# Reshaping a nanobody's interface with an ester cyclase

The nanobody covers a patch of helices and loops on its target, an ester cyclase from Pseudomonadota. This surface combines leucine, phenylalanine and proline side chains with a glutamine and several acidic residues.

Target sequence: MSQPGNATANSHRALIQQAFALQNAHEADALAALHAPDSVFQDIPLQAFPNGHEEMKTLWRDTWASLSNFTMDPDFIIADETGGAASFTMSGTHTGDFPGYPATGNTFSLKGASVIRIVDGKIVEWIDYWSTGDLEQQLQAR

Starting nanobody: EVQLVESGGGVVQPGGSLRLSCVASRINFKNYVMAWYRQTPGNQRDWLATIMPDGSTKYADSVKGRFTVSRDNAKNTVYLQMNSLRPEDTALYYCRDIYFGYWGQGTLVTVSS

Predicted complex (target, then binder):
Amino acid sequence: MSQPGNATANSHRALIQQAFALQNAHEADALAALHAPDSVFQDIPLQAFPNGHEEMKTLWRDTWASLSNFTMDPDFIIADETGGAASFTMSGTHTGDFPGYPATGNTFSLKGASVIRIVDGKIVEWIDYWSTGDLEQQLQAR
Amino acid sequence: EVQLVESGGGVVQPGGSLRLSCVASRINFKNYVMAWYRQTPGNQRDWLATIMPDGSTKYADSVKGRFTVSRDNAKNTVYLQMNSLRPEDTALYYCRDIYFGYWGQGTLVTVSS
Repeated sequence: MSQPGNATANSHRALIQQAFALQNAHEADALAALHAPDSVFQDIPLQAFPNGHEEMKTLWRDTWASLSNFTMDPDFIIADETGGAASFTMSGTHTGDFPGYPATGNTFSLKGASVIRIVDGKIVEWIDYWSTGDLEQQLQAR
Repeated sequence: EVQLVESGGGVVQPGGSLRLSCVASRINFKNYVMAWYRQTPGNQRDWLATIMPDGSTKYADSVKGRFTVSRDNAKNTVYLQMNSLRPEDTALYYCRDIYFGYWGQGTLVTVSS
């Protein structure tokens, strides 16, 4: 029998699952609403460090526009009282120009991880880690 | 509101050099990925060069070895040093905050004898 998580940890896991679901539904406004107004979102490999909700939504919408059927599918989520972490597989088709990457038409599928902090039921920090080398290799491999 | 202002364009002979500047009115400029694009009439804007917060750079094949991008974070400025200019480099040159879609108004470079 698994040890029961506390109610806060379970609610944090559910929030993280909801965030991935909204990301995969490409719902920028709803996803931003899960974040605190001063939340920090970072994509470390891209060095994309949006300032505030409007820049976060711009980054997400531009990613979805450049990468057809873009998804980040979590395969493992853990959470505690302070937040959580997830591993995921992200995939899509490179049909639009992404900054520094003229469109190739190639598909990709690669592993990554997110580290999340949650305060008062809102995401205050969401940081993504993955490999630009893996992406570049797949986008150039036809 | 983010504003990007390019300058340094002008008329230069083939084989000449020119340095473009882009000044950003942007809090935390050092954290943003900046890029240069160019556009000729009737065409899409072509990506030329990118400079990351950590200083790393990437170049389009058409300009690699001739153009150098750099930044001065204290001045909120990104530069494009253009050497060995050719007539086909004639274009309106733009800087961009690459992930968030902000564009400058451009600075014109004309390469002609």

All structures and binding outcomes here are predictions, with no measurements behind them. Residues are numbered sequentially along each chain, not by an antibody scheme.

At the start, the binder's CDR3 lays Y99 against target L46, A48, L59 and P99, and F100 against target F49, P50, E55, T58 and L59. Binder V33, M52, P53 and D54 surround target Q47, while R26 and Y32 in CDR1 reach target E55. Each mutant is made from, and compared with, the current lead, the best design so far.

Mutant 1. M52R and S56T alter CDR2, where M52 rests on target Q47 and S56 only grazes it. Computed binding goes up, and this mutant becomes the current lead. R52 stays on Q47 and hydrogen-bonds to the backbone of target P45, while T56 makes no lasting contact. Binder Y102 engages target E55 as R26 loses its salt bridge there, and F100 leaves target L59. The new hydrogen bonds may explain the gain, but neither substitution is tested alone.

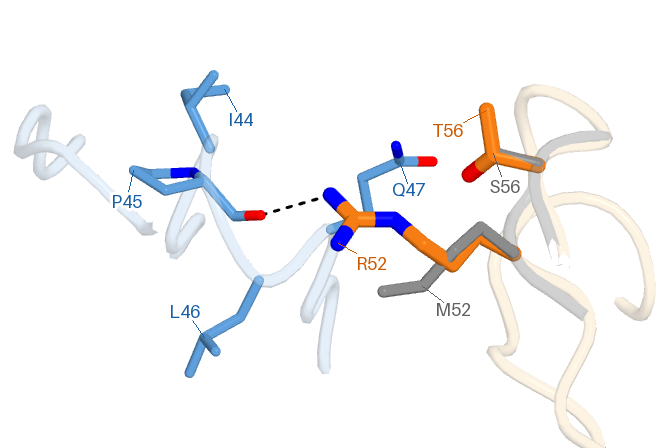
M52R and S56T beside target I44, P45, L46 and Q47, with old side chains gray, new ones orange and target residues blue. Dashes in these pictures mark polar contacts in a single prediction; the text goes by what most predictions agree on, which may be fewer bonds.

Mutant 2. P53R replaces a CDR2 proline lying on target Q47, and Y102F a CDR3 tyrosine hydrogen-bonded to target E55. Predicted affinity falls sharply. R53 touches target Q47 and F49 and forms a backbone hydrogen bond to Q47, but binder D54 loses its own. F102, having no hydroxyl, lets go of E55. Either these lost bonds or the bulky arginine could be responsible.

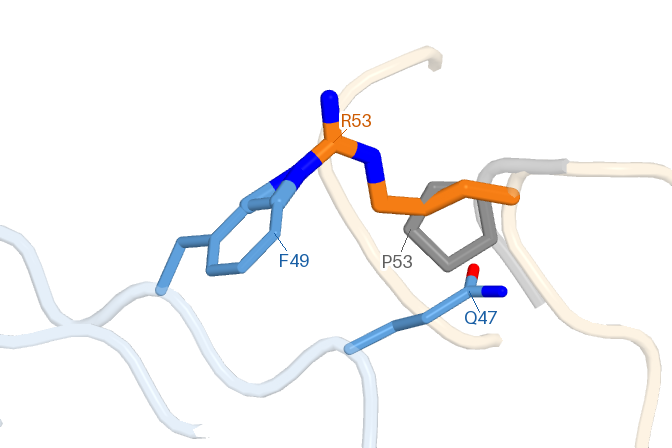
P53R with target Q47 and F49.

Mutant 3. R52M removes the arginine that contacts target P45 and Q47. Y99L replaces a tyrosine that hydrogen-bonds to the backbone of target L46 and nestles against L46, A48 and L59. The pair is predicted to destabilize the complex greatly, and no reliable binding pose emerges. Since the starting design accommodates M52, the shorter, nonaromatic leucine is the likelier cause.

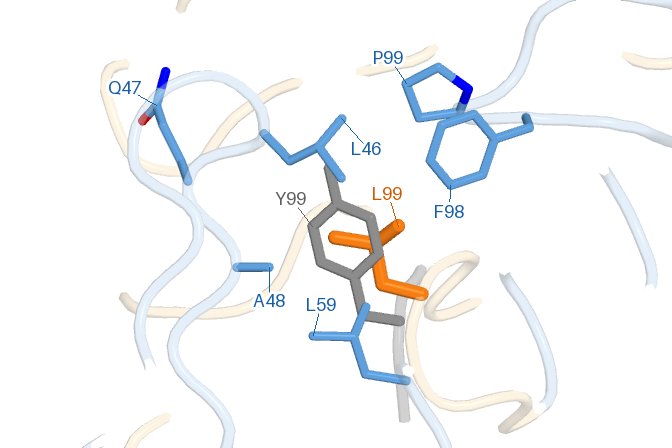
Y99L with target L46, Q47, A48, L59, F98 and P99.

Mutant 4. R52Y and Y99S change the same two residues, which bond to the target backbone at P45 and L46 respectively. Computed binding goes far down, and the nanobody cannot be placed with confidence. Serine keeps a hydroxyl but probably lacks the reach and nonpolar surface to stand in for Y99. The tyrosine at 52 may add to the cost.

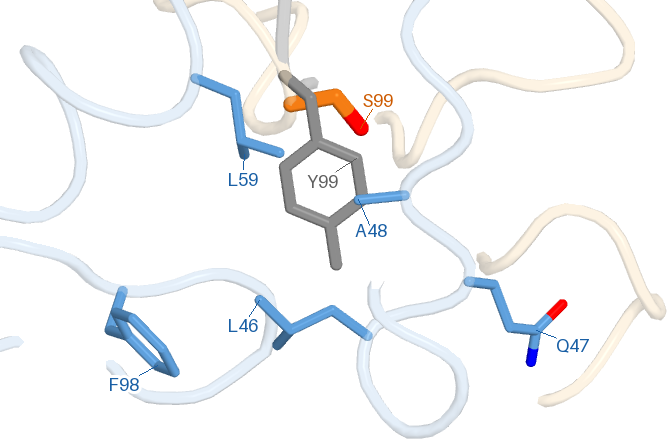
Y99S with target L46, Q47, A48, L59 and F98.

Mutant 5. N31T changes a CDR1 residue touching target F49, while F100G removes the ring lying across target F49, P50 and E55. Predicted affinity falls steeply, leaving no trustworthy pose to inspect. Glycine offers no side chain to bury and makes a loop more flexible, which plausibly outweighs the change at 31.

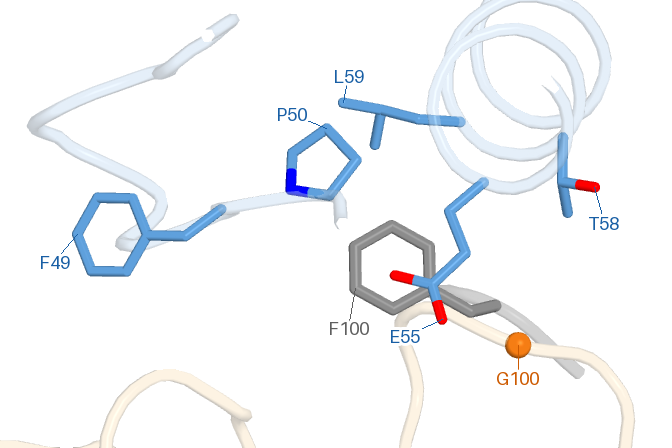
F100G laid onto the earlier design's pose, with target F49, P50, E55, T58 and L59.

Mutant 6. T50M and P53V both lie in CDR2, where T50 has no persistent target contact and P53 sits on target Q47. Predicted affinity rises sharply, and both substitutions join the current lead. M50 reaches target G100, while V53 touches target Q47 and F49 and makes a backbone hydrogen bond to Q47. Binder R26 regains target E55, Y99 regains target P99 and F100 regains target L59, although N31, W47 and K58 each lose some packing. Methionine's length and valine's backbone NH, which proline lacks, may both help. R53 makes similar contacts in mutant 2, however, so those at 53 do not guarantee a gain.

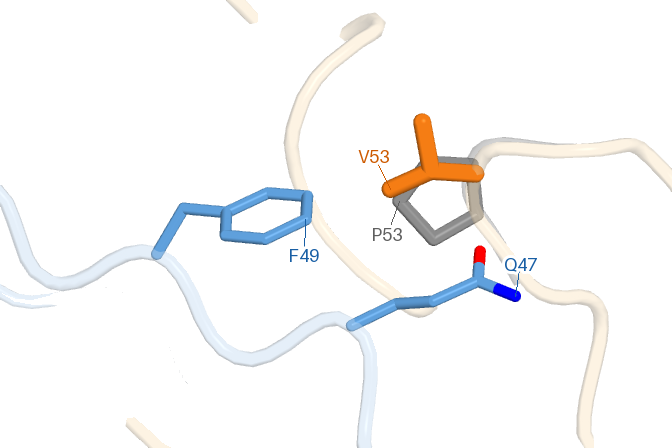
P53V with target Q47 and F49.

Mutant 7. R26Q and Y32S replace the CDR1 residues that hold target E55, by a salt bridge and a hydrogen bond respectively. Computed binding goes down by a wide margin. Neither new residue keeps a steady contact, the pose shifts, and binder F100 slips off target L59. Glutamine is uncharged and serine is short, and giving up both links to E55 at once probably loosens this side of the interface.

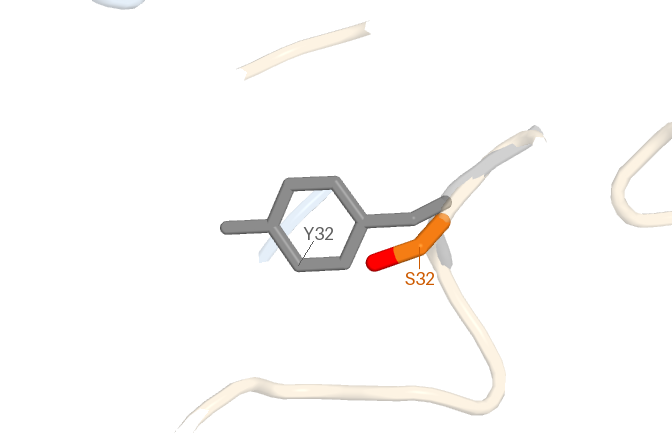
Y32S, with the old binder laid onto the new pose and no target residue close enough to draw.

Mutant 8. R26K changes the arginine paired with target E55, and F100E the ring covering target F49, P50, E55, T58 and L59. Together they are predicted to destabilize the complex severely. Both positions disengage, the nanobody moves, and binder Y99 loses its hydrogen bond to target L46 and its contact with target P99. Glutamate likely suits this site poorly, bringing negative charge to nonpolar side chains and the acidic E55.

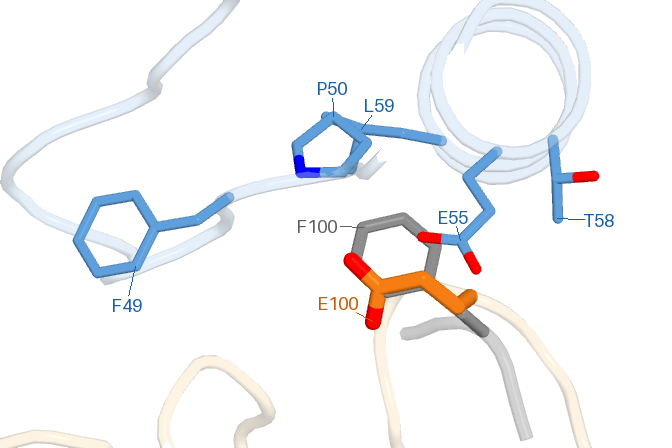
F100E with target F49, P50, E55, T58 and L59.

Mutant 9. D54S shortens a CDR2 residue that both hydrogen-bonds to and leans on target Q47, while I98V trims a CDR3 residue touching target P99. Predicted affinity falls, though less than in the earlier losses. S54 keeps the hydrogen bonds but not the packing, and V98 still meets P99. A looser fit around Q47 is a possible reason.

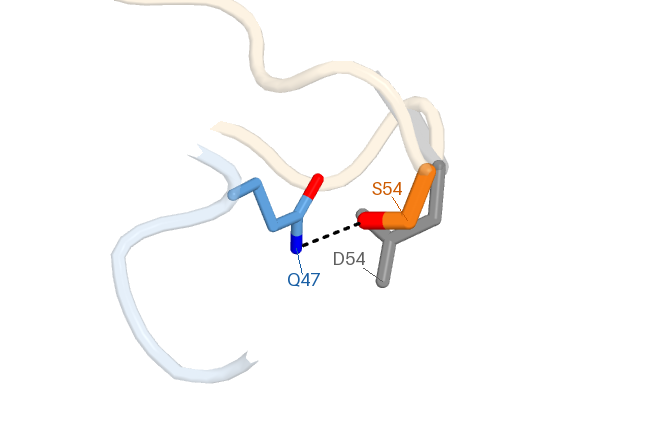
D54S with target Q47.

Mutant 10. R52K swaps the basic residue resting on target Q47, and F100L replaces the ring spanning target F49, P50, E55, T58 and L59. Computed binding goes down steeply. K52 holds Q47 and binder K58 gains packing against target G100, but L100 touches only E55. Hydrophobicity alone seems insufficient at 100, where the target appears to favor a broad, flat ring.

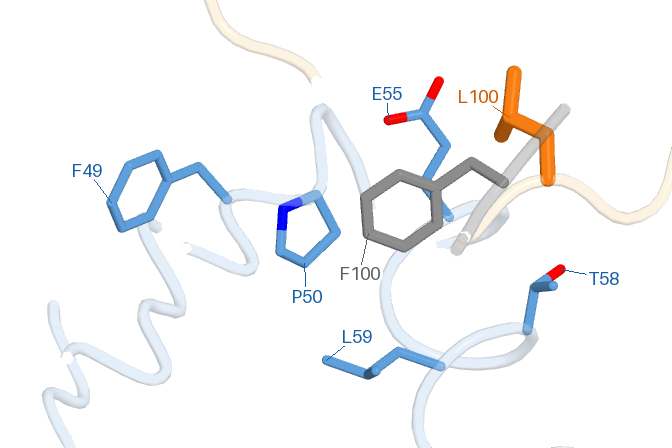
F100L with target F49, P50, E55, T58 and L59.

Mutant 11. K58D reverses the charge of a CDR2 lysine that bonds to the backbone of target G100 and lies against target Y101. Y99F removes the hydroxyl from the tyrosine bonded to target L46. Predicted affinity falls a long way, and the pose becomes uncertain. Both substitutions delete a hydrogen-bond donor, so either could be at fault.

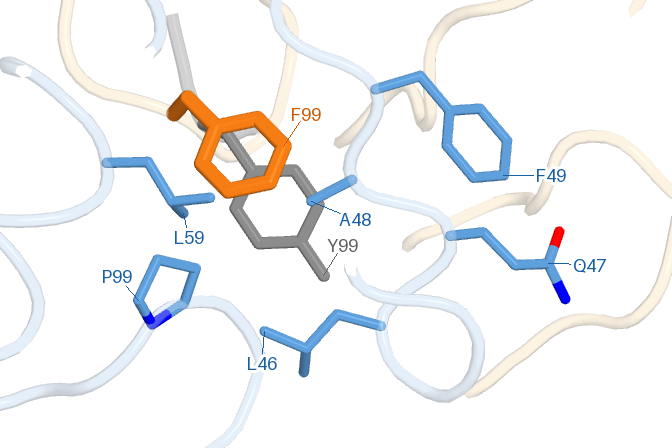
Y99F laid onto the earlier design's pose, with target L46, Q47, A48, F49, L59 and P99.

Mutant 12. N31S and Y32V alter CDR1, where N31 now just brushes target F49 and Y32 hydrogen-bonds to target E55. They are predicted to destabilize the complex strongly, with no dependable pose. Valine cannot make the bond to E55, and its branched shape might also disturb the loop, but there are no new contacts to confirm either idea.

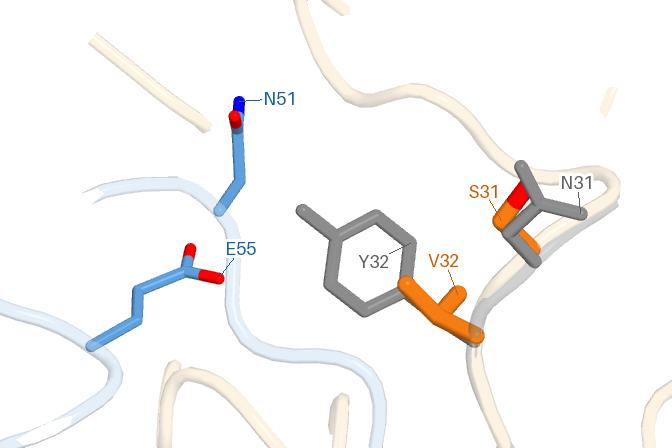
Y32V and N31S laid onto the earlier design's pose, with target N51 and E55.

Mutant 13. V33A shrinks a CDR1 residue on target Q47, and Y99W enlarges the ring set among target L46, A48, L59 and P99. Computed binding goes down heavily. A33 scarcely reaches Q47, while W99 keeps the hydrogen bond to L46 and trades P99 for target F98. The pose shifts, separating binder R26, K58 and F100 from target E55, Y101 and L59 respectively. The larger ring may fit only by displacing the nanobody, perhaps helped by weaker support at 33.

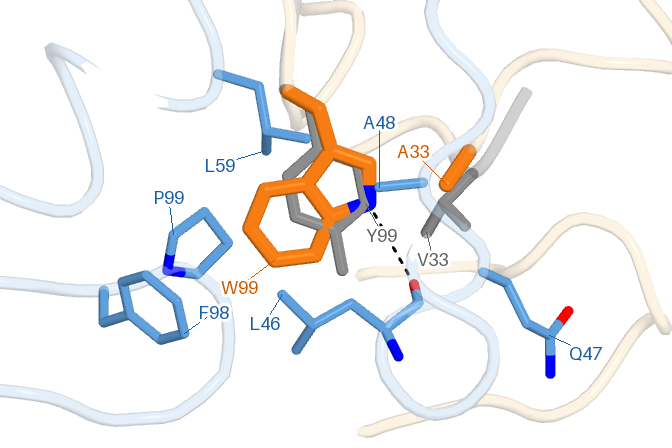
Y99W and V33A with target L46, Q47, A48, L59, F98 and P99.

Mutant 14. R52N and I98F replace residues lying against target Q47 and target P99 respectively. A large fall in predicted affinity follows. Both new side chains keep those partners, but binder Y99 loses target P99, and binder K58 exchanges packing for a hydrogen bond at target Y101. Bulk at 98 may crowd the neighboring tyrosine, although such small contact changes do not fully explain the drop.

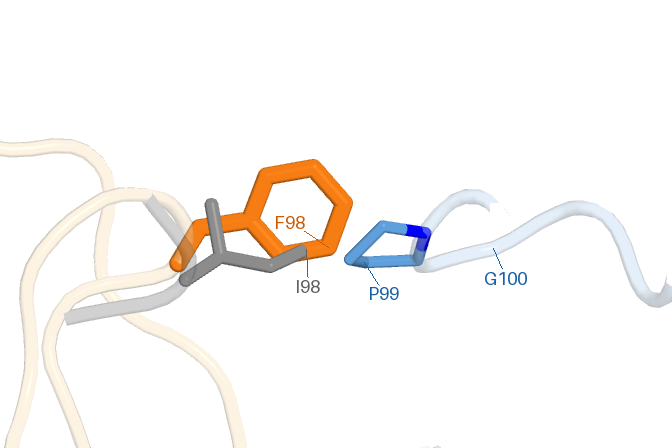
I98F with target P99 and G100.

Mutant 15. N31R lengthens a residue in glancing contact with target F49, and D54G removes a side chain bonded to and packed against target Q47. Computed binding goes far down, and no convincing pose is found. Losing aspartate's hold on Q47 would be consistent with mutant 9, though the arginine could also interfere.

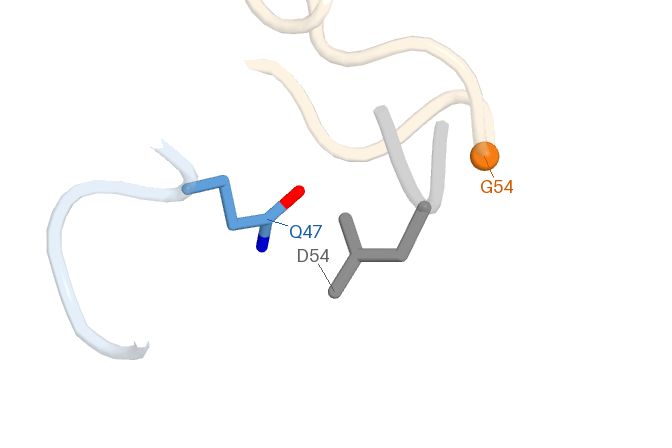
D54G laid onto the earlier design's pose, with target Q47.

Mutant 16. R52M restores methionine at a position touching target Q47, and I98G removes the side chain resting on target P99. The pair is predicted to stabilize the complex and is carried forward. M52 contacts target L46 as well as Q47, while G98 hardly meets P99. Binder M50 now covers P99, K58 packs against target G100 instead of Y101, and R96 forms a salt bridge with target D62, although Y32 loses its bond to target E55. Glycine may let CDR3 settle differently, but its contribution cannot be separated from methionine's.

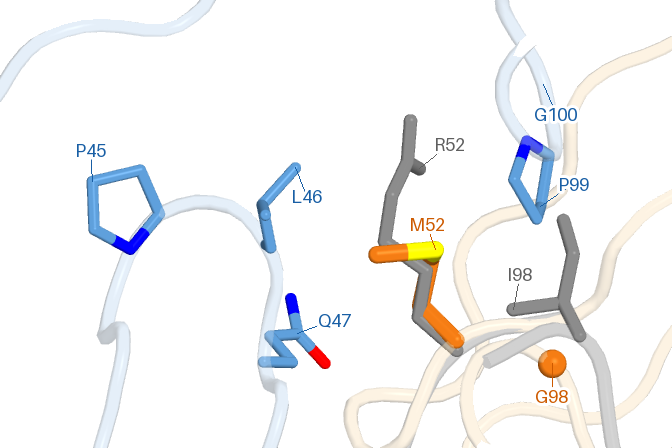
R52M and I98G with target P45, L46, Q47, P99 and G100.

Mutant 16 is the best design overall. It differs from the start by T50M, P53V, S56T and I98G, its predicted affinity is far higher, and its interface is modelled with confidence.

Final nanobody: EVQLVESGGGVVQPGGSLRLSCVASRINFKNYVMAWYRQTPGNQRDWLAMIMVDGTTKYADSVKGRFTVSRDNAKNTVYLQMNSLRPEDTALYYCRDGYFGYWGQGTLVTVSS

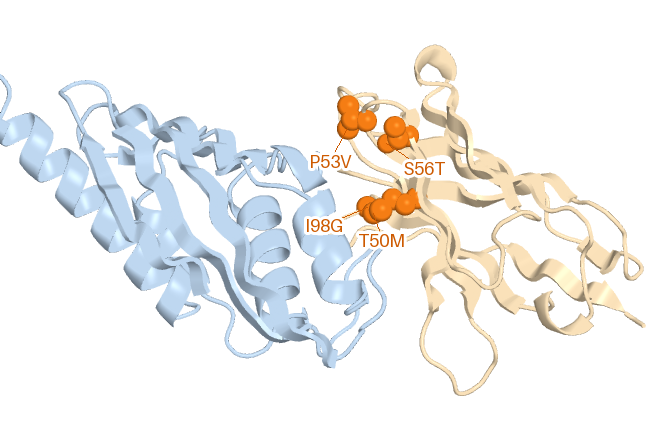
The final complex, with the target pale blue, the binder pale orange and side chains that differ from the start as orange spheres.

For this target, the predictions favor an interface built on two aromatic binder residues: tyrosine at 99, bonded to the backbone of target L46 among nonpolar neighbors, and phenylalanine at 100, spread over target F49, P50 and L59. Every mutant altering either loses much computed binding, though each carries a second substitution. Around target Q47, they favor nonpolar packing from binder V33, M52 and V53, with hydrogen bonds from D54 and the backbone of V53. Near target P99, the preferred combination is a long, flexible methionine at 50 with glycine at 98.

The predictions also favor positive or hydrogen-bonding partners for the target's acids: binder R26 and Y102 for E55, R96 for D62, and K58 for E136. They argue against resizing the two central rings, placing negative charge at binder 58 or 100, adding bulk at 98, shortening Y32 or D54, and removing several links to target E55 at once.